# Side-chain edits in a minibinder against restriction endonuclease subunit R

The target was restriction endonuclease subunit R from a Bacteroidota bacterium, possibly a single domain of it: MQLHFSNYSIRTRSGEKEEVWDIIRRRWVALTPEEWVRQHLLHYFVHDLHFPAGRVAVEKQVVVNGLKKRTDILLFDQEARPLLLVECKSPDVPLTDQTFRQAAIYNLEWKVPFMMISNGHSHYCAAIDHEAQSFTMLEGLPELA

The starting design was an 86-residue minibinder: MRYYLFLYVKNKNGKLRPLLFKRVEAKNAPEAIKKFLKSVKRLARDRRYSRYFSDKENSFLISISPESEDFEKEKRELIDVSDELR

Predicted complex (target, then binder):
């Protein structure tokens, strides 16, 4: 699927290392190719989709259904339940059918209705039906807010 | 025994797109495939996906592996199931 990124005002700074401002964690973090993808997705959710920043977690260990999982980005619904799990990859990492296979199997027990994988250029999004033990590829992001 | 099953659509240019994954409980691989094909046929009737199945230039491939096997070893074998969906 395709996402259109606006021209976001993503803050960067140079010092002993390159850093980018994280609008969710509200601190400077190391600027890596993957972090650049993560920040673009965060700006997309908050600014283009108008998703509330207070319902977003970044690189946080979360317990869902008794299982510990470290997430790249996790969006929560109004009732503080996990809504969309996002895995960020460097732009240099191709998204293949094997990428989808691994993510689907890894996230099978995770009670989140939607998942997304992005390298900034290509994106997979799927609906997860935990009762049916199935993932169905989506043509775009579901309605989030 | 549990199986991982994946459905892919392959277009006329040979490009592979995943459409569906399921973990299926079955006695053996043929039974797992039979159960999975029921889900594929339901997907084919879903208005969001029906266009993939009505395109005569598309083919449909599945992979199957037992949950007990390491899914990261060796290249997966794809089975063409297009005839079963017509």
């Amino acid at each position: 699927m395709q996402l259109h990124f606006s021209n976001y005002s993503i803050r960067t700074r140079s010092g002993e290392k390159e850093e980018v401002w994280d609008i969710i964690r509200r601190r400077w973090v190391a600027l890596t190719p993957e972090e650049w993808v993560r920040q673009h997705l965060l700006h997309y959710f908050v600014h283009d989709l108008h998703f509330p920043a207070g319902r977003v977690a970044v690189e946080k260990q979360v317990v869902v259904n008794g299982l510990k999982k470290r997430t790249d980005i996790l969006l929560f619904d109004q009732e503080a339940r996990p809504l969309l799990l996002v895995e960020c990859k460097s732009p240099d990492v191709p998204l293949t059918d094997q990428t989808f296979r691994q993510a689907a199997i890894y996230n099978l027990e995770w009670k989140v209705p939607f998942m997304m994988i992005s390298n900034g250029h290509s994106h997979y999004c799927a609906a997860i039906d935990h009762e049916a033990q199935s993932f169905t590829m989506l043509e775009g992001l579901p309605e989030l807010a | 025994m549990r199986y991982y099953l994946f459905l892919y659509v392959k277009n006329k240019n040979g490009k592979l797109r995943p459409l569906l994954f399921k973990r299926v409980e079955a006695k053996n691989a043929p039974e797992a495939i039979k159960k999975f094909l029921k889900s594929v046929k339901r997907l084919a009737r879903d208005r969001r996906y029906s266009r993939y199945f009505s395109d005569k230039e598309n083919s449909f491939l599945i992979s199957i592996s037992p949950e007990s096997e390491d899914f990261e070893k060796e290249k997966r074998e794809l089975i063409d199931v297009s005839d079963e969906l017509r």

The site comprised a target helix bearing Asp97, Phe100, Arg101 and Ile105, the nearby Leu108, and a strand from Gln133 to Met137 leading toward Glu139. The binder's second strand paired with that strand through backbone hydrogen bonds, while its first strand faced the helix. Throughout, residues numbered above 86 are the target's and all others are the binder's.

All structures and binding effects described here were computed, and none was measured in a laboratory. Each step edited the working design, the best found up to that point, and was compared with it.

## Step 1: Pro18Asp + Arg23Met + Glu72Leu

When Pro18Asp+Arg23Met+Glu72Leu was introduced, predicted binding went down, and the starting design was kept. Pro18, in the second strand, had rested against target Phe100, Tyr124 and Met137. Aspartate gave up this largely nonpolar patch for a salt bridge to Arg101, close to the like-charged Asp97. Met23 preserved the strand pairing but lost arginine's polar bonds to Glu109 and Gln133. These losses probably outweighed the new backbone hydrogen bond from loop residue Leu72 to Gln98.

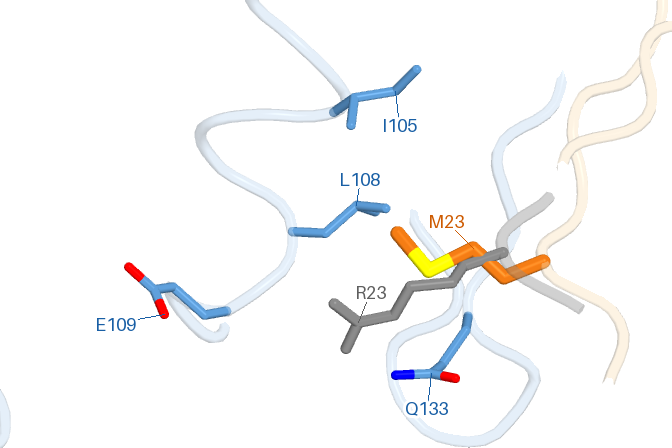
Arg23Met near target Ile105, Leu108, Glu109 and Gln133, with the old side chain gray, the new one orange and the target's residues blue. These views use one predicted model apiece and draw its polar contacts as dashes; the description keeps to bonds found in a majority of the models.

## Step 2: Arg2Tyr + Leu20Lys + Phe60Leu

With Arg2Tyr+Leu20Lys+Phe60Leu, the binder was predicted to rank above the starting design, and it became the working design. Leu20 had merely leaned on target Thr136, whereas lysine hydrogen-bonded to both Ser134 and Thr136. A donor plausibly suited this hydroxyl-bearing face of the strand, although the edits at positions 2 and 60, neither in steady contact with the target, could also have contributed. Arg23 lost its salt bridge to Glu109, which therefore appeared dispensable.

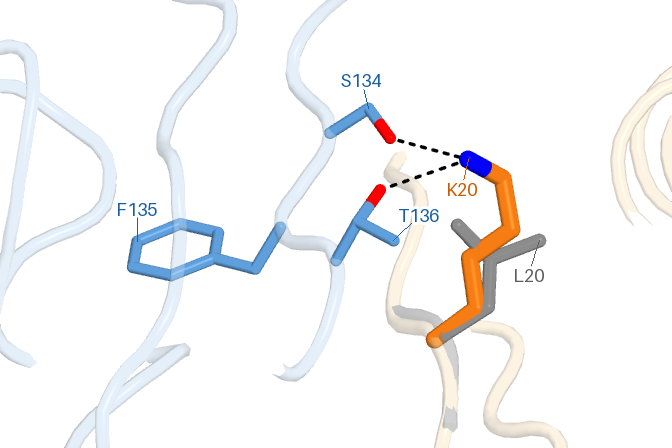
Leu20Lys beside target Ser134, Phe135 and Thr136.

## Step 3: Leu16Pro + Arg17His + Lys22Ile + Arg23Leu

Leu16Pro+Arg17His+Lys22Ile+Arg23Leu seemed to diminish predicted affinity greatly and was discarded. All four edits lay in the pairing strand. Ile22 could not reproduce lysine's hydrogen bond to the target's Ala132 backbone, and Leu23 lost both Leu108 and the side-chain bond to Gln133. At the other end, Pro16 scarcely reached Asp97, His17 made only a glancing contact, and Pro18 left Phe100. The strand may have loosened at both ends.

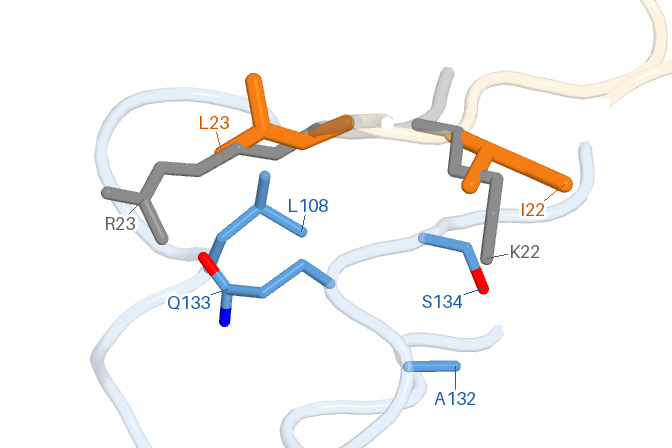
Arg23Leu and Lys22Ile with target Leu108, Ala132, Gln133 and Ser134.

## Step 4: Phe6Leu + Leu16Ser + Tyr49His + Ser63Asp

The computed verdict on Phe6Leu+Leu16Ser+Tyr49His+Ser63Asp was improved binding, and all four edits were carried forward. In the first strand, the smaller Leu6 retained target Phe100 and exchanged Arg101 and Ile105 for Asp97. Ser16 replaced a nonpolar contact with Asp97 by a hydrogen bond, a more natural match for a carboxylate. Asp63, in the third strand, bonded to Gln98 instead of Arg101, and loop residue His49 kept tyrosine's bond to the Met137 backbone. Better polar matching may explain the gain, but no edit was isolated.

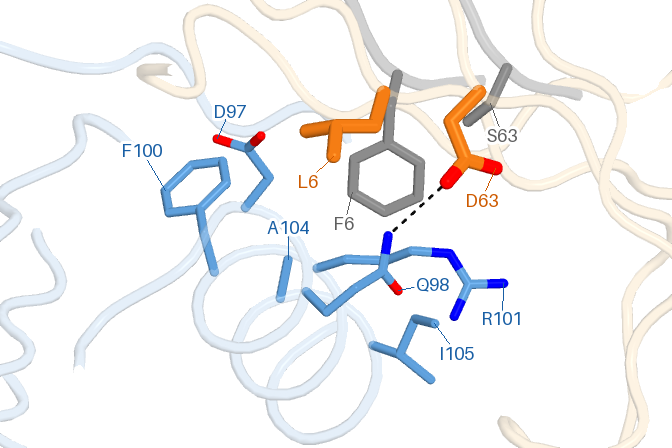
Phe6Leu and Ser63Asp facing target Asp97, Gln98, Phe100, Arg101, Ala104 and Ile105.

## Step 5: Pro18Val + Leu43Phe + Arg51Glu

Pro18Val+Leu43Phe+Arg51Glu amounted to a large downgrade in predicted binding and was rejected. The variant could not be placed reliably on the target, so only the former contacts offered clues. Pro18 had nestled among Asp97, Phe100, Tyr124 and Met137, where branched valine might fit poorly. In the second helix, Glu51 put a negative charge where arginine had paired with Glu139. Leu43, in the first helix, had only grazed Thr136.

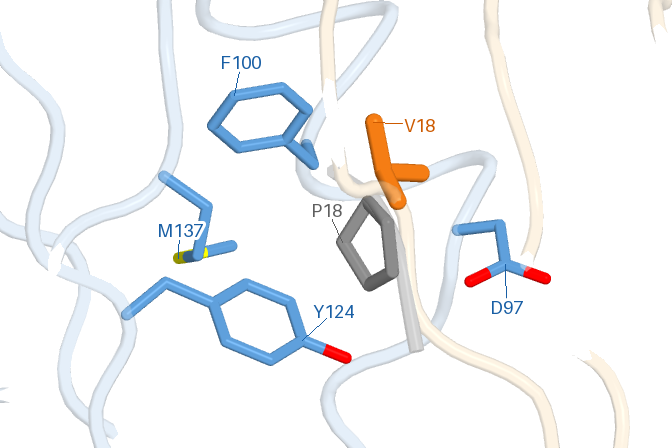
Pro18Val, laid onto the earlier design's pose, with target Asp97, Phe100, Tyr124 and Met137.

## Step 6: Tyr8Lys + Ser65Ala + Phe71Pro + Glu74Leu

When Tyr8Lys+Ser65Ala+Phe71Pro+Glu74Leu was introduced, predicted binding stayed about level, and the working design was retained. Lys8, in the first strand, added a salt bridge to tyrosine's former contact with target Asp97. Meanwhile, Ala65 and Leu74 surrendered a hydrogen bond and a salt bridge to Arg101, and loop residue Pro71 withdrew from Gln102 and Ile105. Either these contacts mattered little or the changes offset one another.

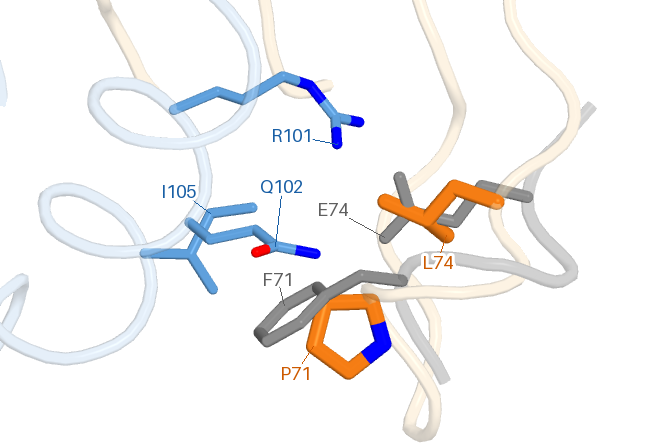
Phe71Pro and Glu74Leu near target Arg101, Gln102 and Ile105.

## Step 7: Leu5Ala + Tyr8Lys + Arg76Pro

With Leu5Ala+Tyr8Lys+Arg76Pro, the binder was predicted to rank alongside the working design, which stayed in place. Lys8 again paired with target Asp97, and the bridge from Glu74 to Arg101 was again lost, so a similar trade may have occurred. Position 5 had no lasting target contact, and Pro76 removed only a loop arginine's faint contacts with Gln98 and Arg101.

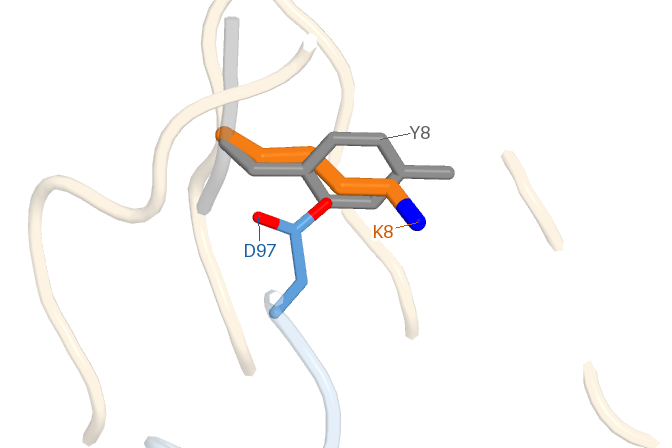
Tyr8Lys beside target Asp97.

## Step 8: Lys27Glu + Pro30Lys + Lys34Glu

Lys27Glu+Pro30Lys+Lys34Glu seemed to leave predicted affinity intact and was not adopted. These positions, in the first helix and the loop before it, did not engage the target before or after editing, which probably explains why even charge reversals were tolerated.

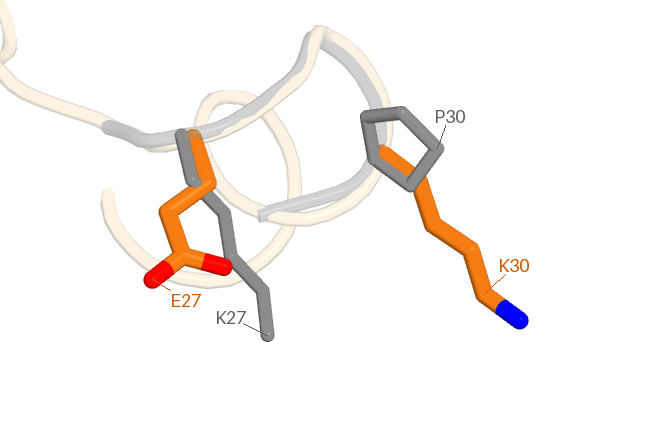
Lys27Glu and Pro30Lys, with no target residue close enough to be drawn.

## Step 9: Tyr4Phe + Arg17Val + Lys20Leu + Phe21Tyr

The computed verdict on Tyr4Phe+Arg17Val+Lys20Leu+Phe21Tyr was sharply reduced binding, and the variant was dropped. Phe21 had joined both parts of the site, touching helical Arg101, Ala104 and Ile105 and the target strand's Phe135. Tyrosine lost Ala104 and Ile105, perhaps because its hydroxyl was unwelcome in that nonpolar space. Phe4 lost Leu108, Val17 abandoned the bonds to Glu139 and the Leu138 backbone, and Leu20 could not hydrogen-bond to Thr136. Any of these could have contributed.

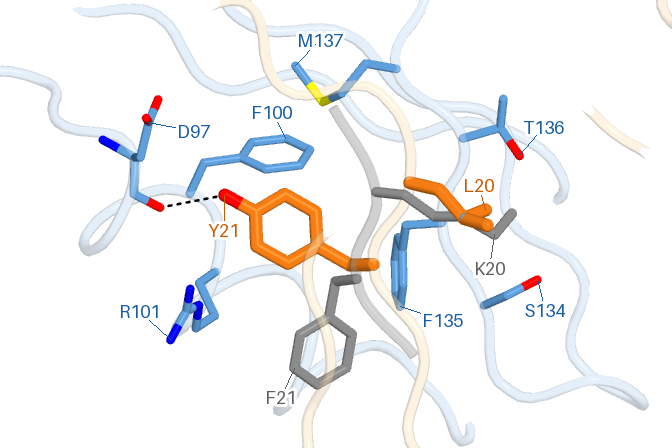
Phe21Tyr and Lys20Leu with target Asp97, Phe100, Arg101 and Ser134 through Met137.

## Step 10: Leu19Ile + Arg23Leu + Leu43Ala

Leu19Ile+Arg23Leu+Leu43Ala proved a severe downgrade in predicted binding, gave no dependable model of the complex, and was discarded. As in step 3, Leu23 lacked the reach and polar tip with which arginine had engaged target Leu108 and Gln133. Branching at Ile19 might have disturbed the backbone pairing with Met137, while Ala43 might have weakened the binder's own packing.

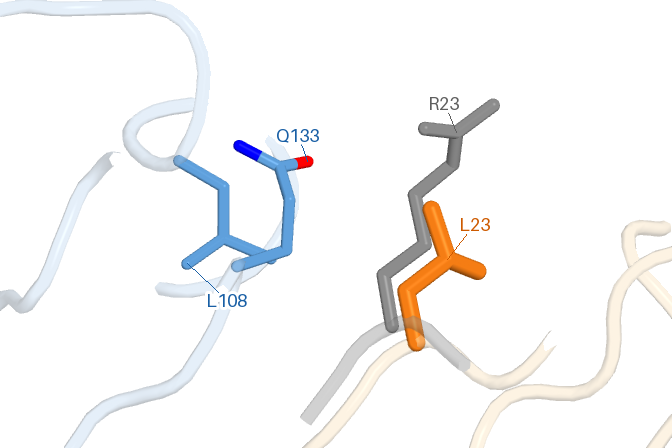
Arg23Leu beside target Leu108 and Gln133.

## Step 11: Pro18His + His49Glu + Arg51Tyr

When Pro18His+His49Glu+Arg51Tyr was introduced, predicted binding fell steeply, leaving the working design unchanged and the variant's position uncertain. Histidine was probably too bulky and polar for proline's niche by target Phe100 and Tyr124. Glu49 replaced a hydrogen-bond partner of the Met137 backbone with an acid, and Tyr51 could not form a salt bridge to Glu139.

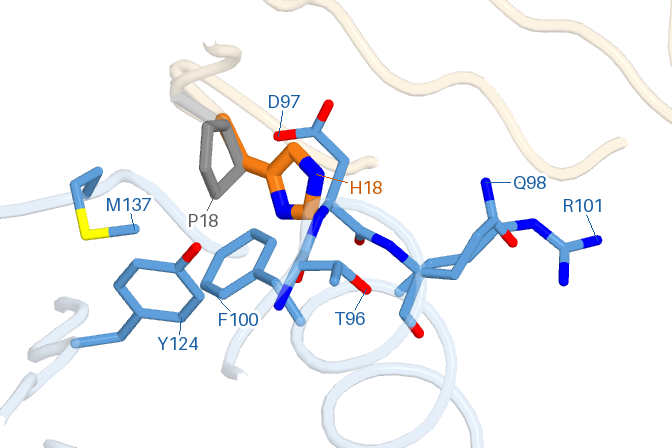
Pro18His, laid onto the earlier design's pose, among target residues including Asp97, Phe100, Tyr124 and Met137.

## Step 12: Tyr4Asn + Arg48Met + Arg76Ile

With Tyr4Asn+Arg48Met+Arg76Ile, the binder was predicted to rank far below the working design and was set aside. Asn4 still touched target Ile105 but no longer reached Leu108, which Phe21 now contacted. Loop residue Met48 gained packing against Leu138 and Glu139, and Ile76 shed only marginal contacts. These modest changes did not explain so large a decline, though removing a ring from the first strand was one possible cause.

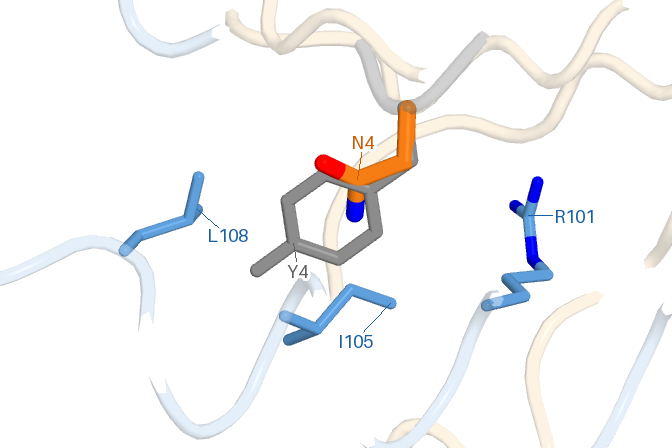
Tyr4Asn near target Arg101, Ile105 and Leu108.

## Step 13: Arg51His + Ser68Val + Phe71Pro

Arg51His+Ser68Val+Phe71Pro seemed to enhance predicted affinity, and this variant became the working design. His51 relinquished the salt bridge to target Glu139, Pro71 left Gln102 and Ile105, and loop position 68 remained out of contact. The contacts thus offered no explanation, although the loop may have adopted a more favorable shape. Losing the Arg51 bridge was probably not, by itself, the cause of the declines in steps 5 and 11.

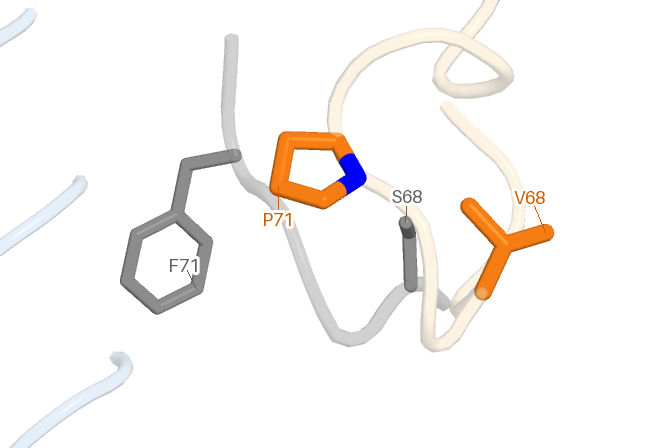
Phe71Pro and Ser68Val, with the old binder laid onto the new pose and no target residue near enough to be drawn.

## Step 14: Tyr4Arg + Pro18Val + Lys20Ala + Asp63Asn

The computed verdict on Tyr4Arg+Pro18Val+Lys20Ala+Asp63Asn was greatly reduced binding, with no trustworthy placement on the target, and it was rejected. Arg4 brought charge to the position facing nonpolar Ile105 and Leu108, Val18 again displaced the well-enclosed proline, and Ala20 had no donor for Thr136. Asn63 could in principle still bond to Gln98, making it a less likely cause.

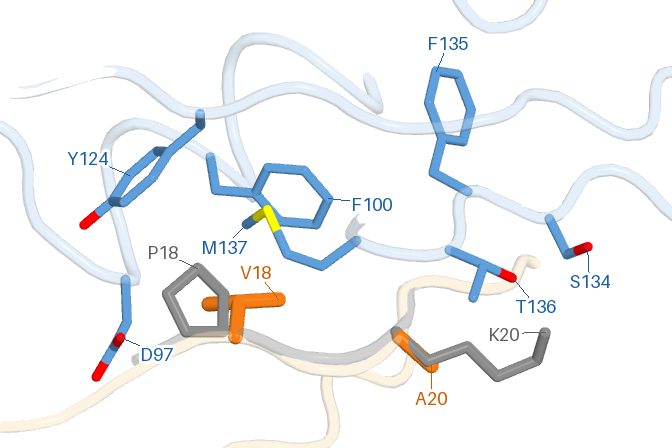
Pro18Val and Lys20Ala, laid onto the earlier design's pose, with target Asp97, Phe100, Tyr124 and Ser134 through Met137.

## Step 15: Leu6Ala + Leu19Phe + Phe21Val + Glu74Met

Leu6Ala+Leu19Phe+Phe21Val+Glu74Met represented a major downgrade in predicted binding and was not kept. Backbone pairing survived at positions 19 and 21, but the short Val21 lost side-chain packing with target Ile105 and Phe135 while picking up Phe100. Ala6 left Asp97 and Phe100 for Arg101, and Asp63 took over Glu74's salt bridge to Arg101. Shrinking two central side chains probably left the interface underfilled.

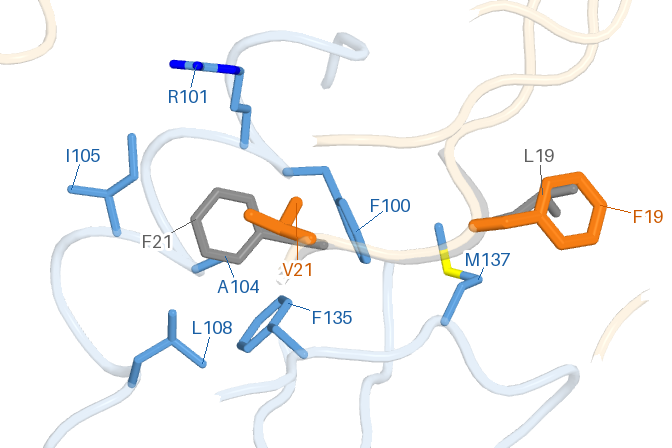
Phe21Val and Leu19Phe with target residues including Phe100, Ala104, Ile105, Phe135 and Met137.

## Step 16: Phe21Met + Lys22Gly + Arg48Pro + Arg76Asn

When Phe21Met+Lys22Gly+Arg48Pro+Arg76Asn was introduced, predicted binding dropped heavily, no convincing complex emerged, and the edits were discarded. Flexible methionine may have been a poor substitute for the flat ring between target Ile105 and Phe135. Gly22 removed the side chain that had engaged Ala132 and Ser134, and glycine generally destabilizes strands. Both loop arginines had been peripheral.

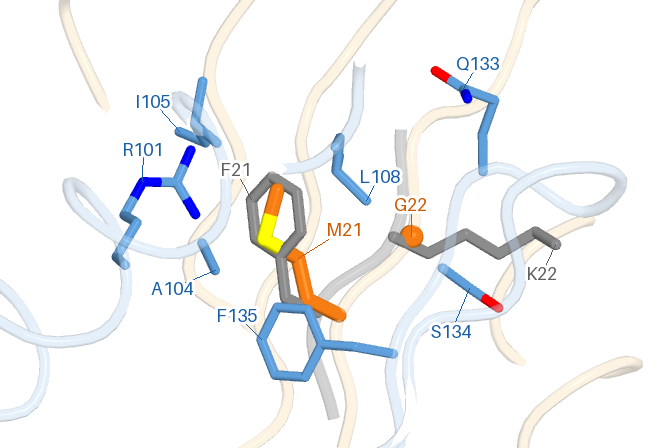
Phe21Met and Lys22Gly near target Arg101, Ala104, Ile105, Leu108 and Gln133 through Phe135.

## Step 17: Tyr8Asn + Leu43Pro + Arg48Phe

With Tyr8Asn+Leu43Pro+Arg48Phe, the binder was predicted to rank far below the working design, which was retained. The variant's position was unresolved. Tyr8 had lain against target Asp97 but had tolerated replacement by lysine, while Leu43 and Arg48 had only brushed Thr136 and Glu139. Proline inside the first helix may instead have disrupted the binder's fold.

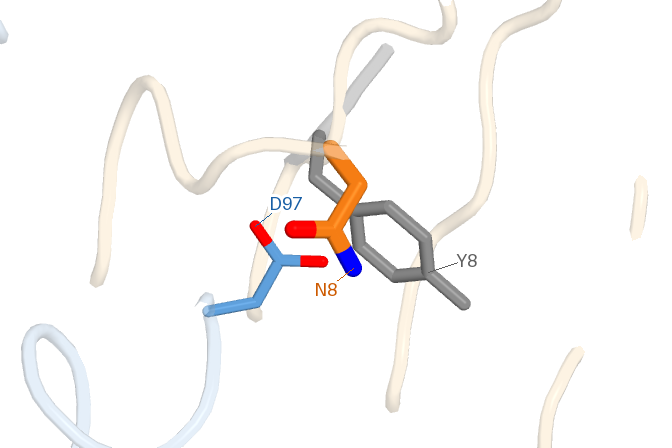
Tyr8Asn, laid onto the earlier design's pose, beside target Asp97.

## The final design and what the target favored

The best design combined the edits of steps 2, 4 and 13. It was predicted to bind far better than the starting design, and its interface was modelled with confidence: MYYYLLLYVKNKNGKSRPLKFKRVEAKNAPEAIKKFLKSVKRLARDRRHSHYFSDKENSLLIDISPEVEDPEKEKRELIDVSDELR

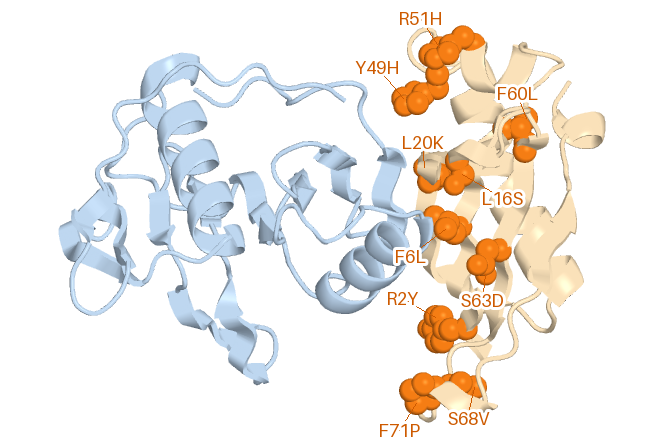
The final complex, with the target pale blue, the binder pale orange and side chains differing from the start as orange spheres.

The predictions favored a binder strand paired through positions 19, 21 and 23 with target Met137, Phe135 and Gln133. Its side chains appeared to need particular shapes: compact Pro18 against Phe100 and Tyr124, a plain aromatic ring at position 21 between Ile105 and Phe135, and long, polar-tipped Arg23 at Leu108 and Gln133. Tyr4 and Leu6 completed the packing against the helix. Every variant that replaced Tyr4, Pro18, Phe21 or Arg23 had weaker predicted binding, although each carried other edits too.

Around this core, the predictions favored hydrogen-bonding side chains: Ser16 for Asp97, Arg17 for Leu138 and Glu139, Lys20 for Thr136, Lys22 for Ala132, His49 for Met137 and Asp63 for Gln98. The salt bridge from position 51 and the ring at position 71 were expendable. The predictions argued against adding polarity to the core, shrinking Phe21, making the pairing strand's polar residues nonpolar, and placing glycine in that strand or proline at helical position 43.